# A nanobody against an actinomycete single-stranded DNA-binding protein

Target, a single-stranded DNA-binding protein from Actinomycetes: MSIQTRDAGAGFIATDPQLTTSESGRARFYARFGQEHFRKEDDGSFTKLETSFHHLVMFGKSAEHAAERFAKGDNFIADGYVRTSTYEKEGGMVESEEFVASRIGHDAARTRYEVDRSPRRDAVNASSFAPPAARSAPATVGL

Starting nanobody: QVQLQESGGGLVQPGGSLRLSCAASGTIDLFDYAGWYRQAPGKERELVASIANSGKTYYAESVEGRFTISRDNVKNTLYLQMNSLKPEDTAMYYCRDELTGSWGQGTQVTVSS

In silico complex, binder last:
């Protein structure tokens, strides 16, 4: 069986995240995100190119978690897919690409943070049962 | 709709200095992510300097140490201080608000004797 892979998007959160309710009644996380671009020159150096800005969307519980844990300026890595959506803008409907993320994490190479490794207090899946394991260990530097 | 207007360009001798300004009108209150670009005749437009929300800056290798990007959030203005100017800096200079993608009209900088 081959390693399963998923499509990834990465960048930085460019606006304050918004948490709202989607048309289907699920939580919806929305923010703009930026991606830096570079061109490798013949001498091995890099020239920074124009930063592009895009739309990041998440739904459901993952959206709620992302809204609690991500802020403008944060560097992230996420898995998901690109979709085209339409929305109303002054005078008509506009098509735009969105990155719809399923999972999101802080980019450890660009972010110092601390990981809370304590056992989960409220399991969303009520069927899971495990005795509490008191494992308090410092994880990483940062917030 | 955002309108950006550069100023401060002109003709200057090699070794001279200029300060470019970019004023925003419309709904831009801050240059959270902004940059200065330039385009010389027959060349592609290139990023010269940028500034992020955190205040982190980037400079093209060709201008590092000579140019300084800054912003004034009270005046809603982006600046480029250009020192030790060289003929190679001759170009049309543009500001950009990166988040909205809006461009200024451009201001010409010409460095010649």
């Amino acid at each position: 069986m081959s390693i399963q892979t998923r499509d990834a998007g990465a960048g930085f959160i460019a606006t304050d995240p918004q948490l709202t309710t989607s048309e289907s009644g699920r939580a919806r996380f929305y923010a703009r995100f930026g991606q830096e671009h570079f061109r490798k020159e013949d001498d091995g150096s890099f020239t920074k190119l124009e930063t592009s800005f895009h739309h990041l969307v998440m739904f459901g519980k993952s959206a709620e978690h992302a809204a609690e844990r991500f802020a403008k300026g944060d560097n992230f890595i996420a898995d998901g897919y690109v979709r085209t959506s339409t929305y109303e803008k002054e005078g008509g409907m506009v098509e735009s690409e969105e990155f719809v993320a399923s999972r999101i994490g802080h980019d450890a190479a660009r972010t110092r943070y601390e990981v809370d490794r304590s056992p989960r207090r409220d399991a969303v899946n009520a069927s899971s049962f495990a005795p509490p394991a008191a494992r308090s260990a410092p994880a990483t530097v940062g917030l | 709709q955002v309108q950006l207007q550069e100023s401060g360009g002109g003709l200057v001798q090699p070794g001279g200095s200029l300060r470019l300004s970019c004023a925003a009108s419309g709904t831009i209150d801050l240059f959270d992510y902004a940059g200065w670009y330039r385009q010389a005749p027959g060349k592609e437009r290139e990023l010269v300097a940028s500034i992020a929300n955190s205040g982190k800056t980037y400079y093209a290798e060709s201008v590092e140490g000579r140019f300084t990007i800054s912003r004034d959030n009270v005046k809603n203005t982006l600046y480029l201080q250009m020192n030790s100017l060289k003929p190679e800096d001759t170009a049309m200079y543009y500001c950009r608000d990166e988040l909205t993608g809006s461009w200024g009209q451009g201001t010409q900088v010409t460095v010649s004797s």

The site combines target strand residues, including Phe12, Arg32, Lys48 and Phe53, with loop residues such as Ala14, Thr15, Glu36, Glu50, Thr51 and Lys72. It offers two aromatic rings amid charges of both signs. Both chains are numbered sequentially, without an antibody numbering scheme.

All structures and binding outcomes here are predictions, with no measurements behind them. Each variant is compared with the parent sequence, meaning the best design so far, and swaps always refer to the nanobody.

## Contacts around target Phe53, Glu50 and Lys48

The variant Y33N/L99F is predicted to weaken binding. In the parent, Tyr33 of CDR1 lies against target Phe12, Ala14 and Phe53, while Leu99 of CDR3 meets target Thr15, Arg32 and Phe53. Asparagine gives up a broad ring and phenylalanine adds bulk. Either could disturb the fit, but the variant cannot be placed reliably on the target.

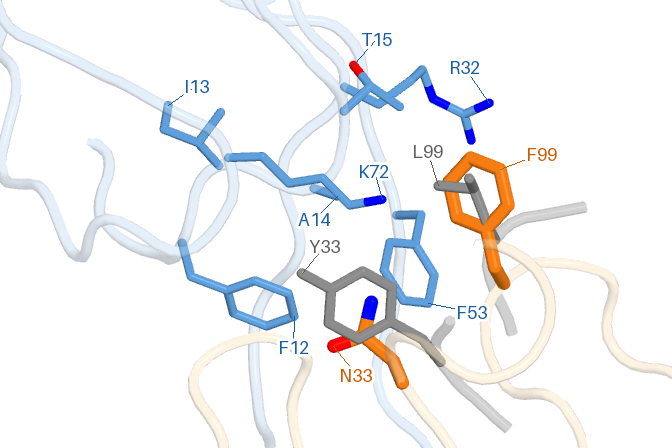
Y33N/L99F near target Phe12, Ala14, Arg32 and Phe53, with old side chains gray, new ones orange and target residues blue. These views use one predicted model apiece and draw its polar contacts as dashes; the text follows the consensus of the predictions, so the two can differ.

Y33L/Y58D/L99D is inferior by the score. Besides altering the same two positions, it removes Tyr58 of CDR2, which rests against target Lys48 and hydrogen-bonds to its backbone. The aspartates might seem to suit target Lys48 and Arg32, but they sacrifice nonpolar surface, and no dependable pose emerges.

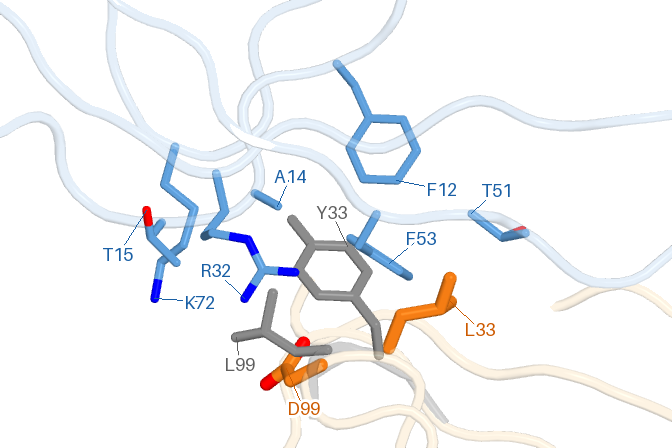
Y33L and L99D, laid onto the parent's pose, near target Phe12, Thr15, Arg32 and Phe53.

L99Y alone is predicted to be harmful. The binding mode becomes uncertain, which suggests that the space among target Thr15, Arg32 and Phe53 suits a branched aliphatic side chain better than a long, rigid phenol.

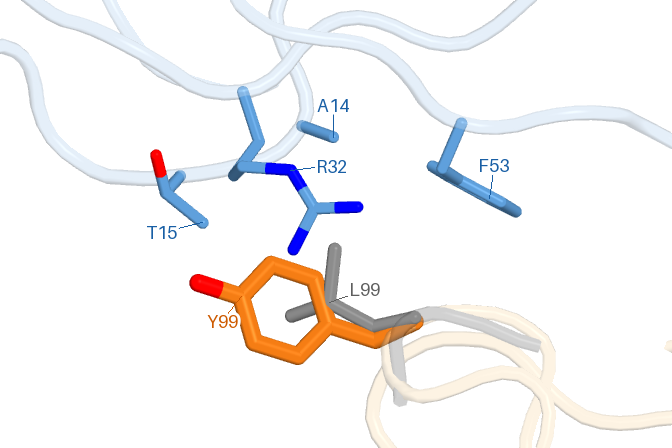
L99Y, laid onto the parent's pose, beside target Thr15, Arg32 and Phe53.

With Y33H/R96L, predicted binding weakens. Histidine offers a smaller, more polar ring, and leucine cannot reproduce the salt bridge from Arg96 of CDR3 to target Glu50. Without a trustworthy pose, the two effects cannot be separated.

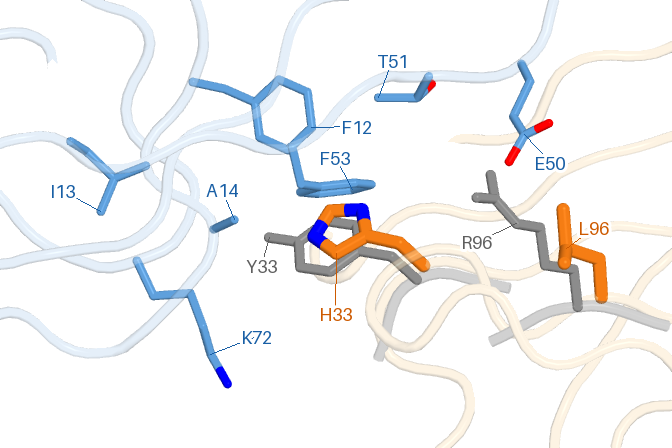
Y33H/R96L near target Phe12, Glu50 and Phe53.

The single swap Y58N is inferior by the score and leaves the nanobody's placement in doubt. Asparagine can form hydrogen bonds, but probably lacks the reach and flat surface that tyrosine brings to the long side chain of target Lys48.

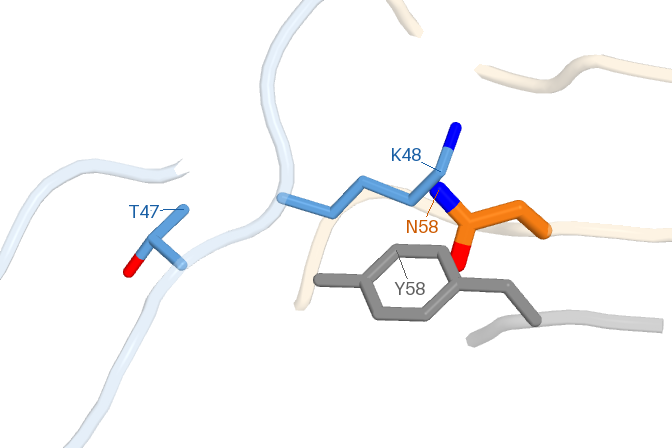
Y58N beside target Thr47 and Lys48.

## CDR2 and the surface around target Phe12 and Lys72

A52F is predicted to strengthen binding. Ala52 of CDR2 has no steady contact, whereas phenylalanine reaches target Phe12 and Glu36. The nanobody also gains a hydrogen bond from Tyr33 to the backbone of target Ala14 and a salt bridge from Lys56 to target Glu36. The ring apparently fills unused space and settles its neighbors. This variant becomes the parent sequence.

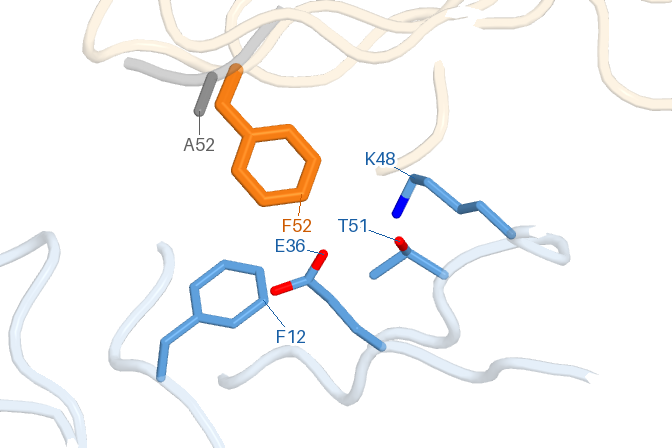
A52F near target Phe12 and Glu36.

Y33E/S50N/F52R is predicted to be very harmful. Ser50 of CDR2 only grazes target Lys48 in this parent, but the other two swaps replace both rings touching target Phe12 with charges. That plausibly suits a nonpolar patch poorly, although the model finds no convincing complex to inspect.

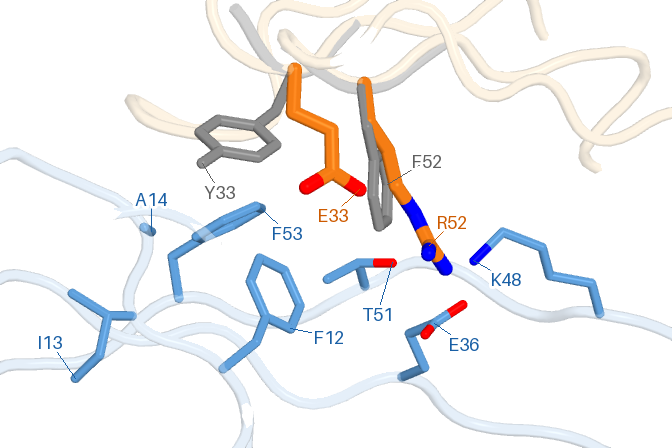
Y33E and F52R, laid onto the parent's pose, near target Phe12, Glu36 and Phe53.

Y33F/F52I/N53D is far inferior by the score, and its pose is unresolved. Phenylalanine at 33 lacks tyrosine's hydroxyl, the likely partner of the target Ala14 backbone. Isoleucine removes the ring at 52, and aspartate replaces Asn53 of CDR2, which touches target Lys72. Even modest-looking swaps can be costly together.

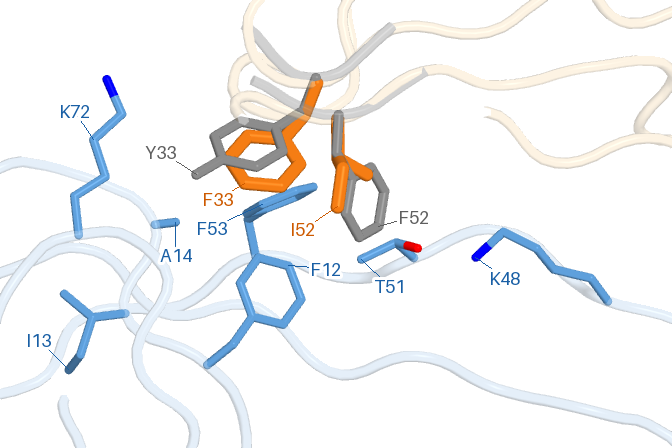
Y33F and F52I, laid onto the parent's pose, near target Phe12, Ala14 and Phe53.

N53F/E98D is predicted to be helpful and is carried forward. The nanobody's new Phe53 keeps the contact with target Lys72, perhaps covering more of its hydrocarbon stem. In CDR3, the shorter Asp98 still touches target Phe53. Framework Tyr37 gains a contact with target Glu50 as Arg96 loses its packing there. Neither swap can claim the benefit alone.

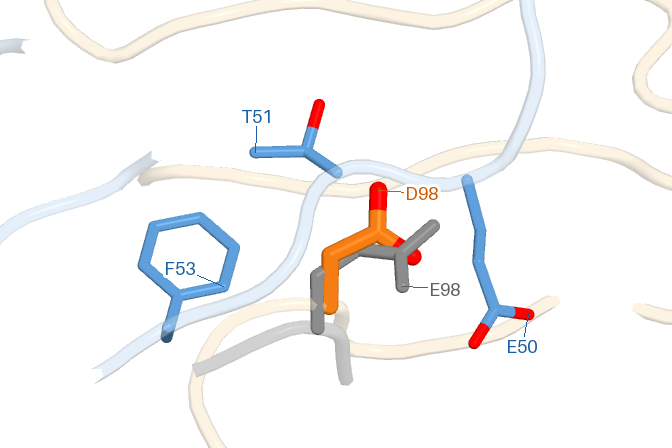
E98D near target Glu50, Thr51 and Phe53.

D29S/F52A/F53N greatly weakens predicted binding. Position 29 in CDR1 has no steady contact before or after, and Asn53 still meets target Lys72. Ala52, however, no longer reaches target Phe12 or Glu36. Also lost are the Tyr33 hydrogen bond, the Lys56 salt bridge and the Tyr37 contact. Much of this mirrors A52F, supporting a role for the ring at 52.

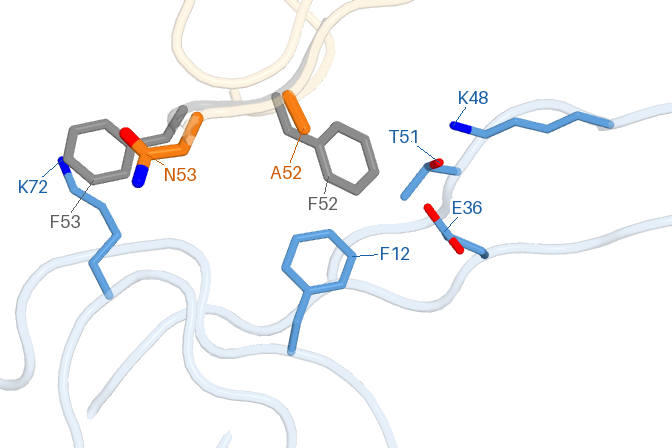
F52A and F53N near target Phe12, Glu36 and Lys72.

## CDR3 and the polar contacts of CDR2

By the score, S50T/L99Y is far inferior. Ser50 hydrogen-bonds to target Lys48 in this parent, and threonine adds a methyl group beside that bond. The complex is too uncertain to interpret, but tyrosine at 99 is already unfavorable alone, so threonine need not be responsible.

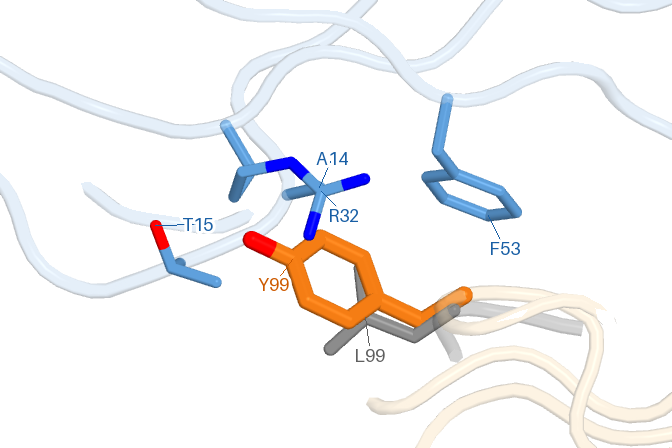
L99Y, laid onto the parent's pose, near target Thr15, Arg32 and Phe53.

Y33W/D98N is predicted to weaken binding sharply, with no reliable placement. Tryptophan enlarges the ring between target Phe12 and Phe53 and lacks the hydroxyl, while asparagine removes the charge at 98 with little change in shape. Either change could matter.

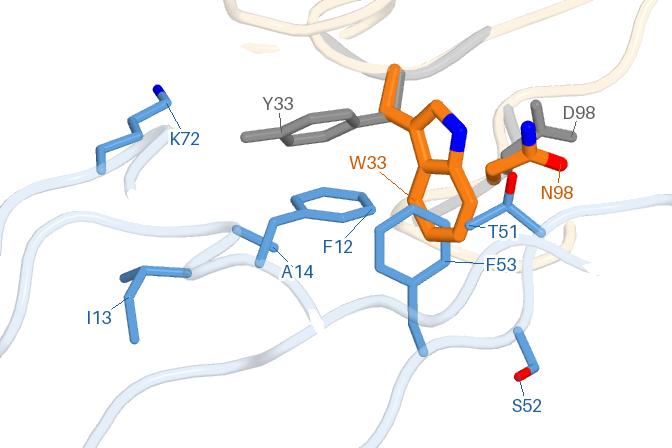
Y33W/D98N, laid onto the parent's pose, near target Phe12, Ala14 and Phe53.

F31L/F52Y/T100S is superior by the score and becomes the parent sequence. Tyr52 keeps a ring against target Phe12 and adds hydrogen bonds to target Glu36 and Thr51, while the nanobody's Phe53 now also touches target Gly73. Positions 31 in CDR1 and 100 in CDR3 have no steady contacts in either form. The new hydroxyl is the likeliest explanation, though no variant isolates it.

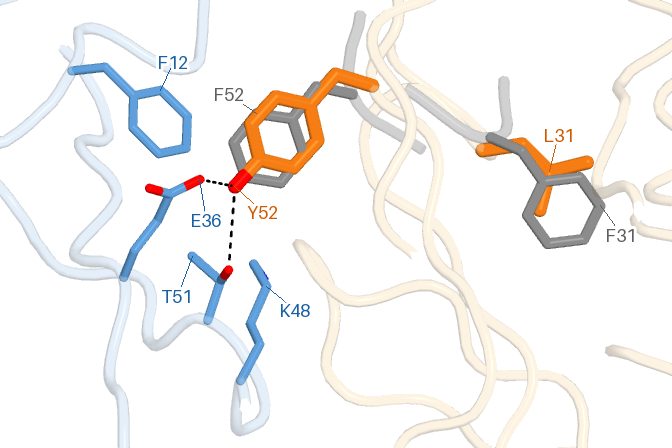
F52Y and F31L, shown with target Phe12, Glu36 and Thr51.

Y52P/Y58I/D98E is predicted to be severely harmful. Proline forfeits the aromatic ring and hydrogen bonds at 52 and constrains the CDR2 backbone. Isoleucine removes the ring beside target Lys48, and glutamate restores the starting residue at 98. The two lost tyrosines are plausible causes, but the pose is indeterminate.

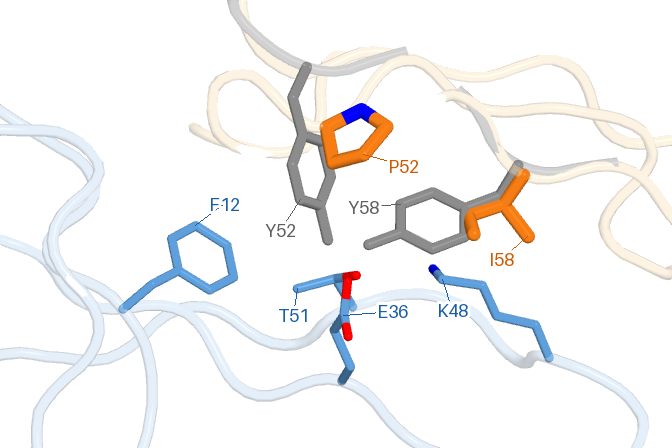
Y52P and Y58I, laid onto the parent's pose, near target Phe12, Glu36 and Lys48.

K56R is predicted to be harmless, scoring about level with the parent, which is retained. Lys56 of CDR2 has no steady contact in this parent, whereas arginine forms a salt bridge with target Glu36. The added bridge may gain little because both charges must shed water to form it.

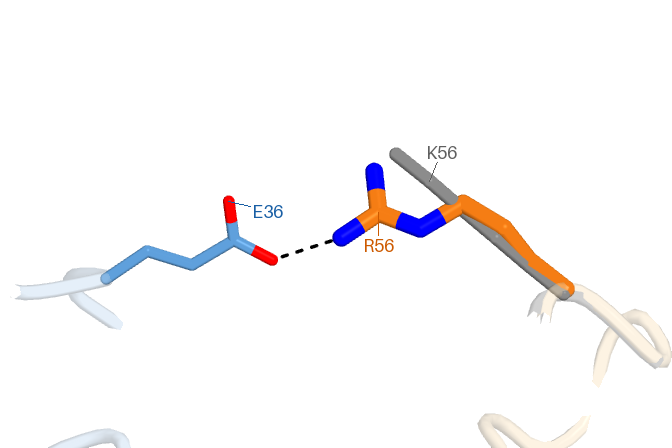
K56R beside target Glu36.

D98I strongly weakens predicted binding. Isoleucine keeps the contact with target Phe53 and adds one with target Glu50, while the nanobody's Phe53 loses target Gly73. These small changes do not explain so large a penalty, although a nonpolar group may be a poor neighbor for the charged pair of nanobody Arg96 and target Glu50.

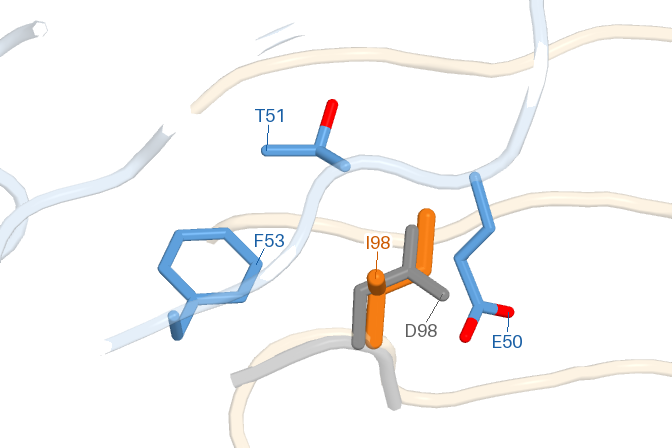
D98I near target Glu50, Thr51 and Phe53.

## What the target asks of a binder

The best design overall carries F31L/A52Y/N53F/E98D/T100S: QVQLQESGGGLVQPGGSLRLSCAASGTIDLLDYAGWYRQAPGKERELVASIYFSGKTYYAESVEGRFTISRDNVKNTLYLQMNSLKPEDTAMYYCRDDLSGSWGQGTQVTVSS

It is far superior to the start by the score, and its interface is predicted with moderate confidence.

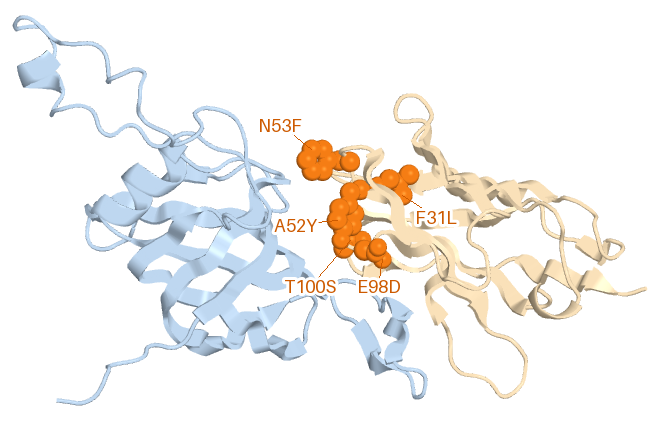
The final complex, with the target pale blue, the nanobody pale orange and side chains that differ from the start as orange spheres.

The predictions favor rings against the target's nonpolar surfaces, with hydroxyls where polar partners lie within reach. On the nanobody, Tyr33 spans target Phe12 and Phe53 and bonds to the Ala14 backbone, though its replacements all come with other swaps. Position 52 favors an aromatic residue against target Phe12, best represented by a tyrosine that also reaches Glu36 and Thr51. Tyr58, alongside framework Leu47, covers target Lys48, and Leu99 fits among target Thr15, Arg32 and Phe53.

Around this core, nanobody Asp29 and Asp32 pair with target Lys72, and Arg96 pairs with target Glu50. The favored design also has phenylalanine at 53, against target Lys72 and Gly73, and a short acidic side chain at 98.

The predictions argue against shrinking the ring at 52 or 58, putting tyrosine at 99, or putting isoleucine at 98. They also caution against valuing a contact for its own sake, since an extra salt bridge from position 56 brings no predicted gain.